User: A tryptophan sits on a helix at the binding site of this bacterial plasmid stabilization protein, with a short strand nearby. What makes a nanobody suit that surface?

Target: MLSLDLTKDACKFWRSLDSKQYKQISNKILSLLEDPAPSDLKALQGNDQNFFRVDVGEFRIIYRIEASTLKLALIGRRNDDTVYKQFKRKY

Starting nanobody: EVQLVESGGGLVQTGGSLRLSCTASGSISDFLYMGWYRQVPGTQYELVAGIFDRGVIKYEDSVKGRFTISRDNAKNTLYLQMNSLKPEDTGMYYCAGFLISSNRMSWGQGTQVTVSS

Folding the sequences together gives this model.
């Protein structure tokens, strides 16, 4: 079982969702804590820090694994290029 | 550091009930997530039930309808009511939680549940 680390932005986005969407993200985060390399995992392009992405419905989670910690960098809508621009600006 | 301490485990016959308690040294309202996990030695930890700060609850399929997770913010205590217990429910039960302020998971030391036939 991994530890969990959230950015402020990821936490804000997650907590702003409606009840159904909040449950979708919560369930996916729990499954990643149990298995951080699921079959739908994708490496992020330009991955200087070994970031990965997974999709859950209309959403995308960008994360990495460091020292037994699941580090969630961003949660956003998967069809919105601003998620990748925001990620690249920070990382 | 918030400490989590489990209690309420024990030996019970098939069909019986137990209520597990997990008491926190600080306010449980500060947890984004709290949950109960179980392990038979030599196996992976299995989520039994979890509850999020907005009241979203998840149960593992084999315990749905038999187990109920709840929390009492005034007593800083997370509960797991376990009814209709089966031998396959035997294991070490752990309380865990994610504190937003520390950005860290905390784990209790566990309480043993043994269900005899």
């Amino acid at each position: 079982m991994l530890s969990l680390d959230l950015t402020k932005d990821a936490c804000k986005f997650w907590r702003s969702l409606d009840s159904k969407q909040y449950k979708q993200i919560s369930n996916k985060i729990l499954s990643l804590l149990e298995d951080p390399a699921p079959s739908d995992l994708k490496a992020l392009q330009g991955n200087d820090q070994n970031f990965f992405r997974v999709d859950v419905g209309e959403f995308r989670i960008i994360y990495r694994i460091e020292a037994s910690t699941l580090k969630l960098a961003l949660i956003g809508r998967r069809n919105d290029d601003t998620v990748y621009k925001q990620f690249k600006r920070k990382y | 550091e918030v400490q989590l301490v489990e209690s309420g485990g024990g030996l019970v016959q098939t069909g019986g009930s137990l209520r597990l308690s997990c008491t926190a040294s600080g306010s449980i309202s500060d947890f984004l997530y709290m949950g109960w996990y179980r392990q038979v030695p030599g196996t992976q930890y299995e989520l039994v039930a979890g509850i999020f700060d907005r009241g979203v609850i998840k149960y593992e399929d084999s315990v749905k309808g038999r187990f109920t997770i709840s929390r009492d913010n005034a007593k800083n205590t997370l509960y797991l009511q376990m009814n209709s217990l089966k031998p396959e429910d035997t294991g070490m039960y752990y309380c865990a939680g994610f504190l937003i302020s520390s950005n860290r998971m905390s784990w209790g030391q566990g309480t043993q549940v043994t269900v005899s036939s």

Advisor: We can compare nanobody substitutions against the parent sequence, the best design so far. All structures and binding changes here are computed, not measured. Numbering runs sequentially along each chain, without an antibody scheme.

User: What does D53W do in CDR2? Asp53 forms a salt bridge with target Arg15 and a hydrogen bond with target Tyr22.

Advisor: Predicted affinity falls, and no reliable pose emerges. Losing both polar links probably costs more than the bulky ring repays in this parent.

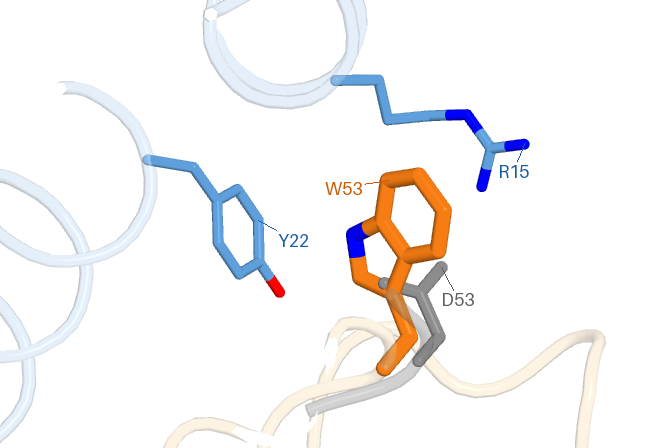
D53W beside target Arg15 and Tyr22, with the old side chain gray, the new one orange and target residues blue. Each close-up shows one of several predicted models, with close polar atoms joined by dashes; only those that persist from model to model count as bonds in the text.

User: And V56Y, also in CDR2? Val56 rests against target Tyr22 and Lys23.

Advisor: It is computed to be favorable and is kept. Tyrosine reaches along the target helix to Lys23, Ser26 and Asn27, hydrogen-bonding to Asn27, which likely explains the gain. Elsewhere, binder Met105 gains a backbone bond with target Leu4, while binder Asn103 loses its bonds to target Asp5 and Leu6.

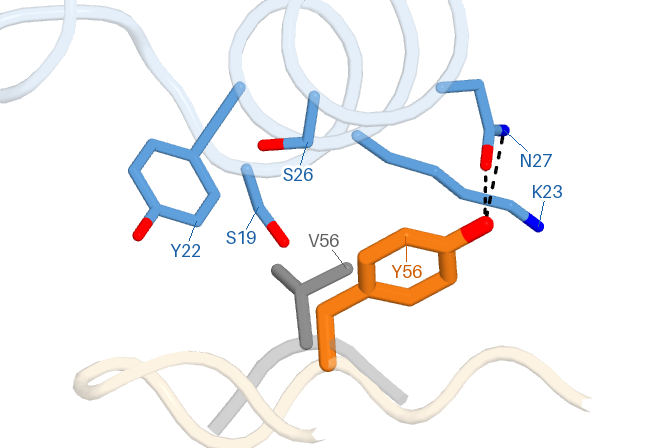
V56Y with target Tyr22, Lys23, Ser26 and Asn27.

User: What about D53W on this new parent, where Asp53 still holds target Arg15 and Tyr22?

Advisor: Again predicted affinity falls, without a dependable pose. Binder Tyr56 apparently cannot compensate for the change.

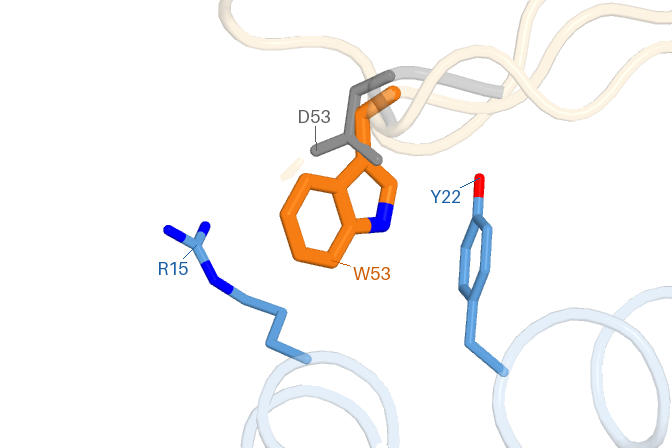
D53W near target Arg15 and Tyr22.

User: Phe52 in CDR2 lies against target Trp14, Tyr22, Ser26 and Leu30. How does F52L fare?

Advisor: It is computed to be unfavorable. Leucine keeps only Trp14 and Tyr22, and binder Met105 loses its backbone bond, despite new contacts elsewhere. A broad ring probably fills this largely hydrophobic patch better.

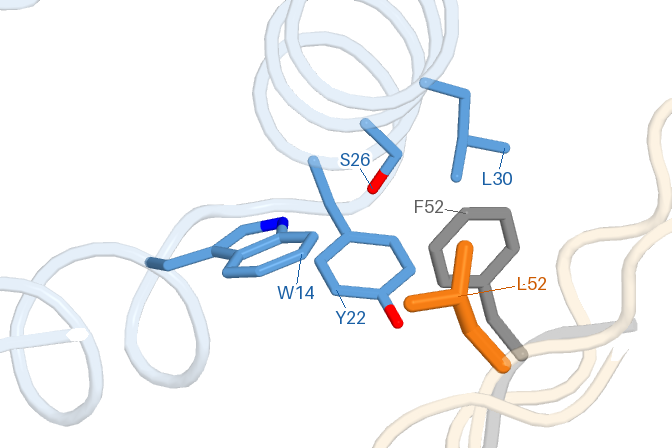
F52L among target Trp14, Tyr22, Ser26 and Leu30.

User: Next is Y56I. Tyr56 contacts target Lys23, Ser26 and Asn27.

Advisor: Predicted affinity falls sharply, and the model cannot place the binder with confidence. Like valine, isoleucine lacks the reach and the hydroxyl that seem useful here.

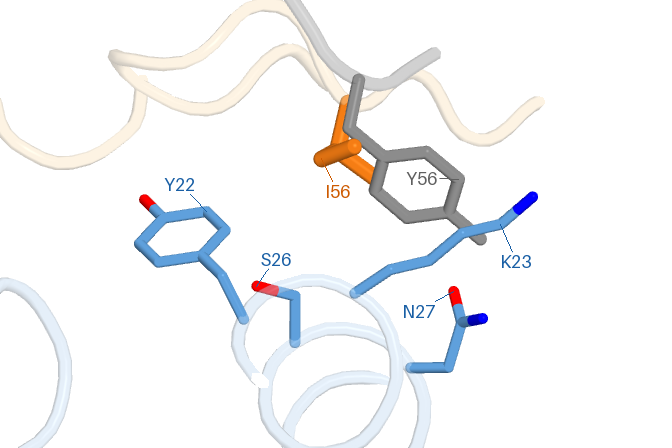
Y56I facing target Tyr22, Lys23, Ser26 and Asn27.

User: In CDR1, Leu32 touches target Trp14 and Arg15. What happens with L32Y?

Advisor: Predicted affinity is essentially unchanged, so the parent sequence stays. Tyrosine keeps both contacts and adds target Cys11, suggesting room for a ring but little reward.

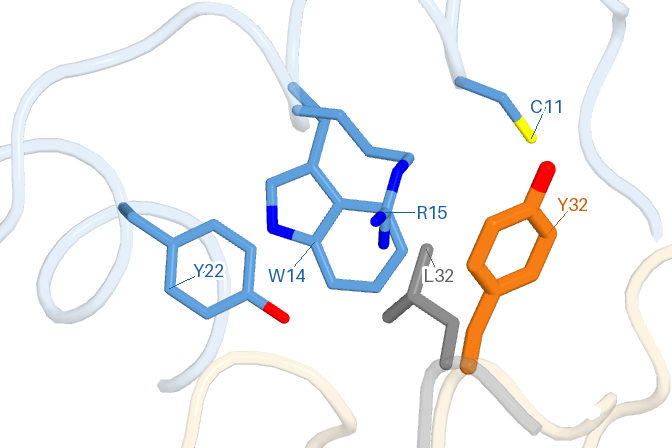
L32Y alongside target Cys11, Trp14 and Arg15.

User: How about N103L in CDR3? Asn103 now only grazes target Leu4, Asp5, Leu6, Lys8 and Cys11.

Advisor: Predicted affinity rises, and leucine carries forward. Its backbone hydrogen-bonds with target Leu6, and it nestles against Lys8 and Cys11. A nonpolar side chain plausibly suits the cysteine and the lysine's hydrocarbon stem.

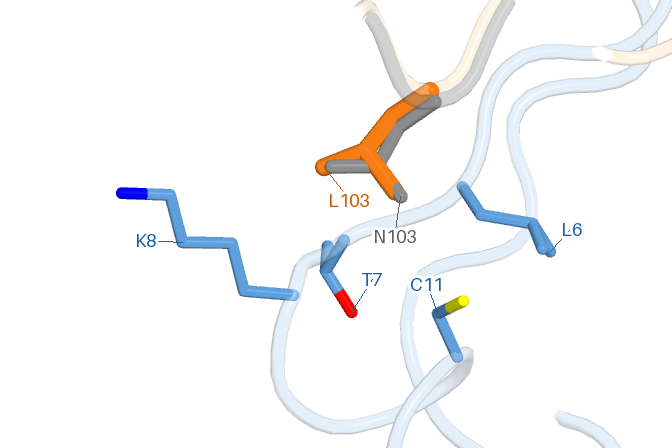
N103L with target Leu6, Lys8 and Cys11.

User: Phe98 in CDR3 leans on target Leu4 and Leu6. What does F98W give?

Advisor: That substitution is computed to be unfavorable. Tryptophan touches target Leu4, Trp14, Ile29, Leu30 and Leu33, but leaves Leu6. The added contacts do not explain the decline, though the larger ring may crowd the interface.

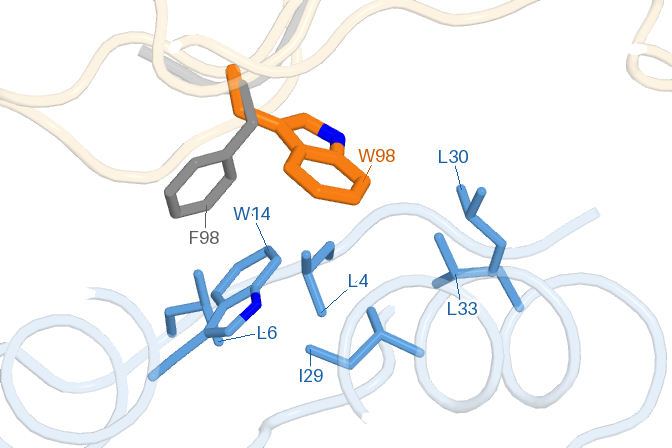
F98W amid target Leu4, Leu6, Trp14, Ile29, Leu30 and Leu33.

User: And F98V, replacing the same ring on target Leu4 and Leu6?

Advisor: Predicted affinity rises sharply, giving a new parent sequence. Valine hardly reaches either leucine, but binder Leu103 now packs against target Leu6, and framework Trp107 hydrogen-bonds to target Ser3. Removing bulk may let these neighbors settle onto the strand.

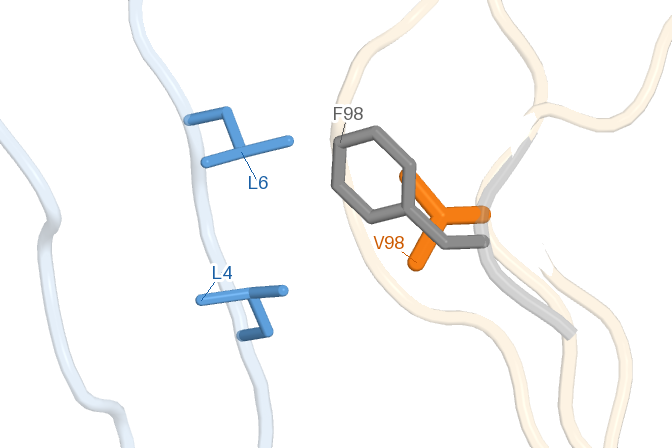
F98V opposite target Leu4 and Leu6.

User: This round combines L32I+L103N. Leu32 meets target Trp14 and Arg15, while Leu103 meets target Leu6, Lys8 and Cys11.

Advisor: The pair is computed to be unfavorable. Ile32 adds target Cys11, while Asn103 keeps the backbone bond but loses target Lys8. That loss may matter, though this round cannot separate the substitutions.

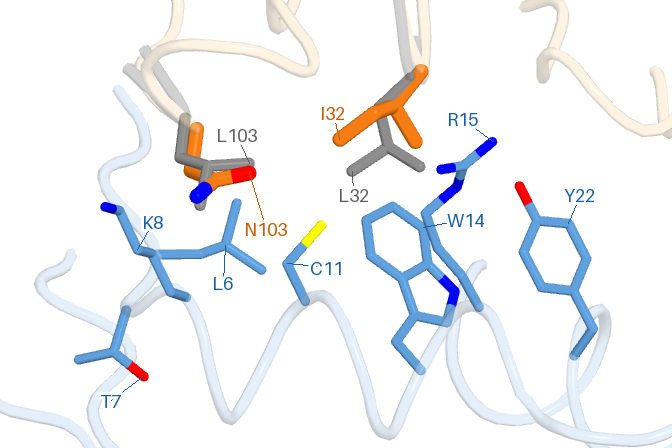
L32I+L103N with target Leu6, Lys8, Cys11, Trp14 and Arg15.

User: What does F52L do in the current parent? Phe52 still spans target Trp14, Tyr22, Ser26 and Leu30.

Advisor: Predicted affinity falls. Leucine retains Ser26 this time but again misses Leu30, and extra contacts from binder Leu32 and Tyr56 seem insufficient to replace the ring.

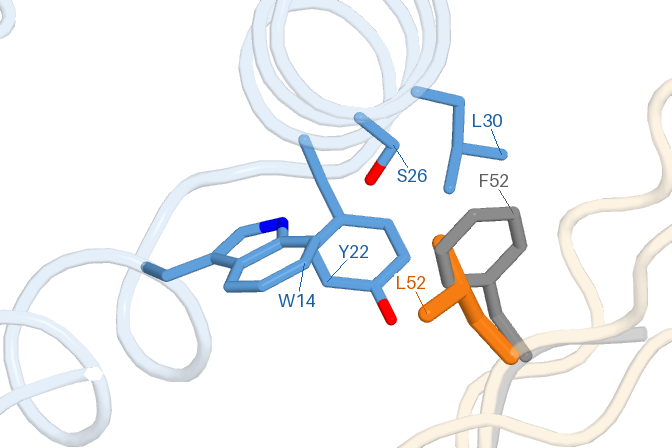
F52L against target Trp14, Tyr22, Ser26 and Leu30.

User: And F52L+D53E? Phe52 covers that same patch, and Asp53 links to target Arg15 and Tyr22.

Advisor: Together they are computed to be unfavorable. Leu52 misses target Leu30, and Glu53 keeps the salt bridge but drops the hydrogen bond to target Tyr22. F52L already lowers predicted affinity alone, so glutamate's share is unclear.

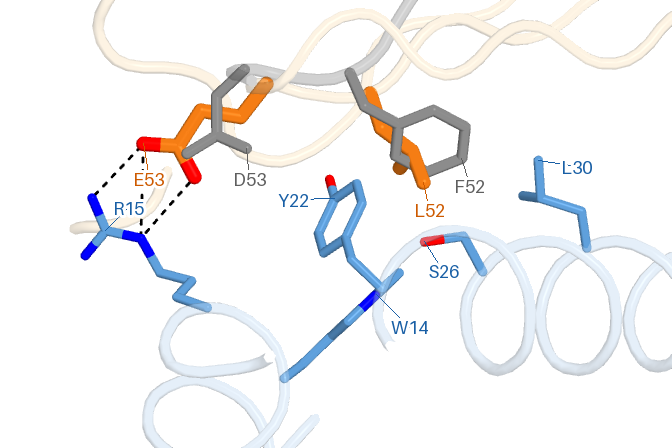
F52L+D53E near target Trp14, Arg15, Tyr22, Ser26 and Leu30.

User: Consider L32M+Y56N. Leu32 sits on target Trp14 and Arg15, and Tyr56 on target Lys23, Ser26 and Asn27.

Advisor: Predicted affinity falls steeply. Met32 adds target Leu6 and Cys11, but Asn56 reaches only target Tyr22 and Lys23, forfeiting the Asn27 bond. Shortening position 56 is the likelier cause, although neither substitution is tested alone.

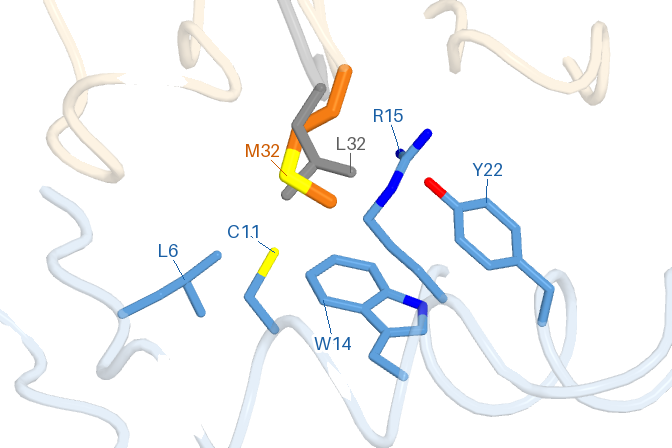
L32M beside target Leu6, Cys11, Trp14 and Arg15.

User: What about L32I+D53W? Leu32 contacts target Trp14 and Arg15, and Asp53 has its polar links to target Arg15 and Tyr22.

Advisor: Predicted affinity rises, and both substitutions are kept. Trp53 lies against target Trp14, Arg15 and Tyr22, while Ile32 only brushes the surface. Binder Arg54 and Tyr56 gain contacts with target Tyr22, as does binder Ile100 with target Arg15.

Aromatic packing apparently replaces the salt bridge. Isoleucine may make room for the ring, but CDR3 has also changed since D53W was tried alone, so the credit is uncertain.

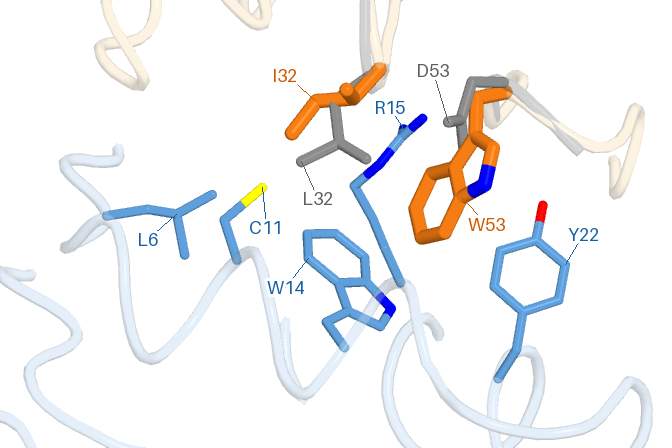
L32I+D53W with target Leu6, Cys11, Trp14, Arg15 and Tyr22.

User: Now Y33H+R54L. Tyr33 in CDR1 touches target Leu30. Arg54 in CDR2 hydrogen-bonds to the target backbone at Arg15 and Leu17, and also engages Tyr22.

Advisor: The combination is computed to be strongly unfavorable, with no trustworthy pose. Leucine cannot donate arginine's side-chain hydrogen bonds, and histidine offers less hydrophobic surface. Either could be responsible.

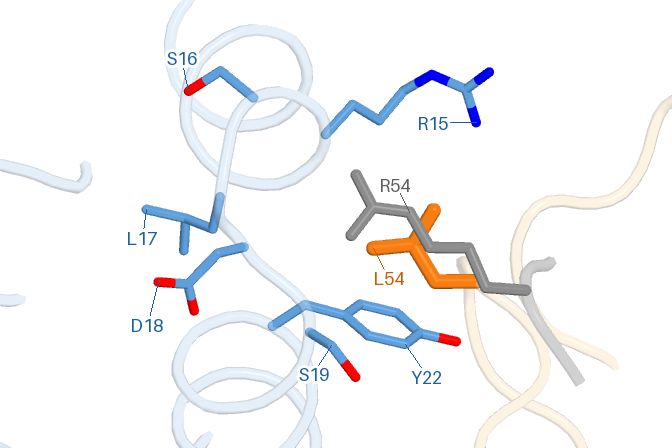
R54L, overlaid on the earlier design's pose, near target Arg15, Leu17 and Tyr22.

User: How does Y56V+K58R fare in CDR2? Tyr56 runs along target Tyr22, Lys23, Ser26 and Asn27, and Lys58 touches target Leu30.

Advisor: Predicted affinity falls a long way. Arg58 gains a salt bridge to target Glu34 and hydrogen bonds to Ser31 and the Asn27 backbone. However, Val56 keeps only target Tyr22 and Lys23, and binder Trp53 loses target Trp14. Earlier rounds point toward the missing tyrosine, leaving arginine's own effect unknown.

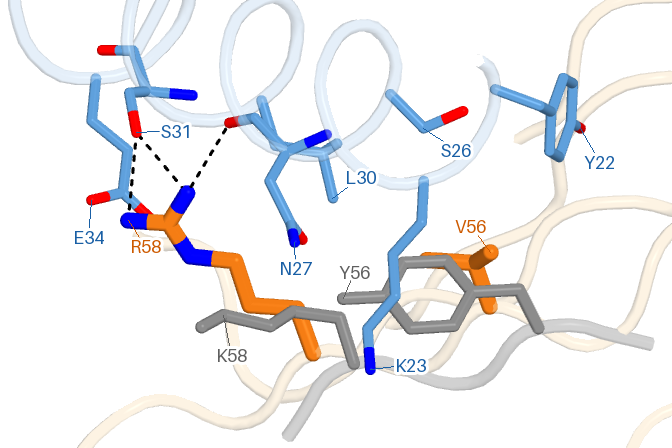
Y56V+K58R along target Tyr22, Lys23, Asn27, Leu30, Ser31 and Glu34.

User: And L103N by itself? Leu103 packs against target Leu6, Lys8 and Cys11.

Advisor: It is computed to be unfavorable. The backbone bond to target Leu6 survives, but the Lys8 contact goes, suggesting that leucine's nonpolar side chain itself contributes.

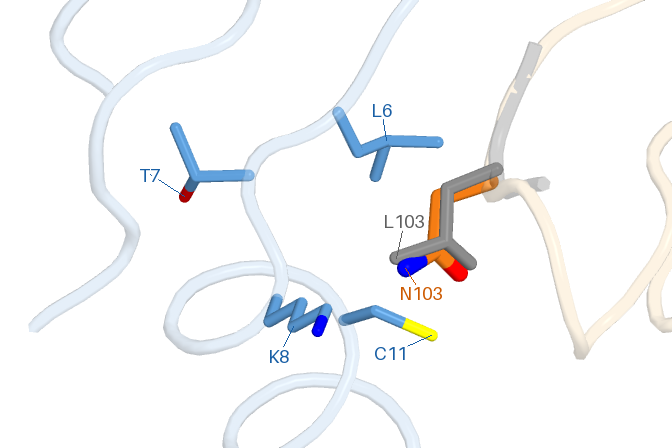
L103N next to target Leu6, Lys8 and Cys11.

User: Val98 makes only glancing contact with target Leu4 and Leu6. What does V98A do?

Advisor: Predicted affinity falls sharply. Alanine has no persistent contact with the target. Losing so light a touch hardly explains the drop; perhaps valine fills a gap or supports CDR3's shape.

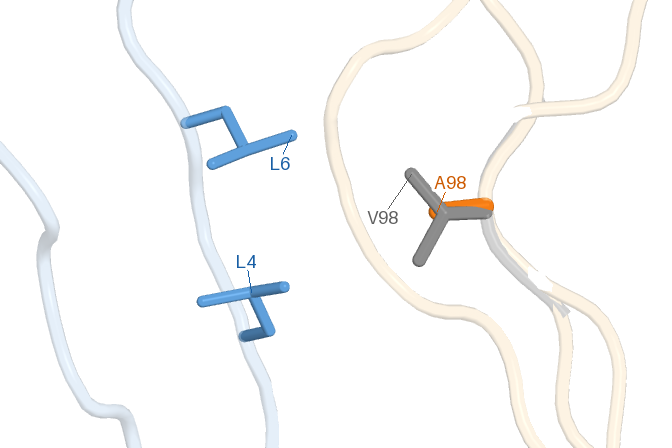
V98A across from target Leu4 and Leu6.

User: Which design comes out best overall?

Advisor: The one carrying L32I+D53W+V56Y+F98V+N103L. Its predicted affinity is far above the start's, and its interface is modelled with confidence.

Final nanobody: EVQLVESGGGLVQTGGSLRLSCTASGSISDFIYMGWYRQVPGTQYELVAGIFWRGYIKYEDSVKGRFTISRDNAKNTLYLQMNSLKPEDTGMYYCAGVLISSLRMSWGQGTQVTVSS

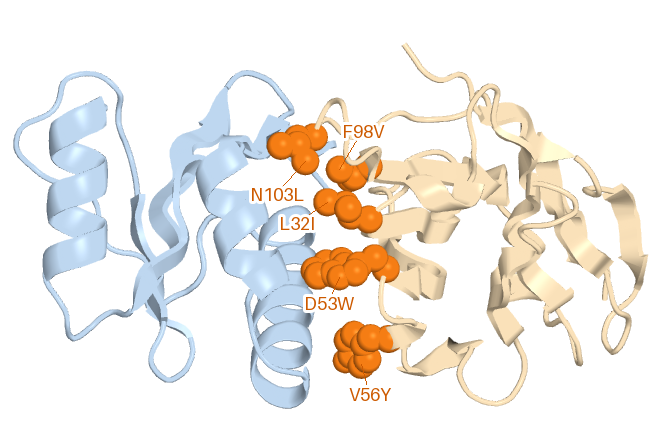
The whole final complex, with the target pale blue, the binder pale orange and side chains that differ from the start as orange spheres.

User: So what does this target want from a binder?

Advisor: The predictions favor aromatic CDR2 side chains along the target's helices: Phe52 bridging target Trp14, Tyr22 and Leu30, and Tyr56 reaching target Asn27. Binder Trp53 is favored over target Arg15 only in the setting of Ile32 and the altered CDR3. Binder Arg54, which grips the target backbone, and Tyr33 look worth retaining, though they were only changed together.

At the target's strand, the predictions favor CDR3 backbone bonds to Leu4 and Leu6, a nonpolar leucine at binder position 103, and a modest valine at 98. They disfavor losing the rings at 52 or 56, asparagine at 103, and either a bulky ring or alanine at 98. Extra contacts alone do not ensure higher predicted affinity.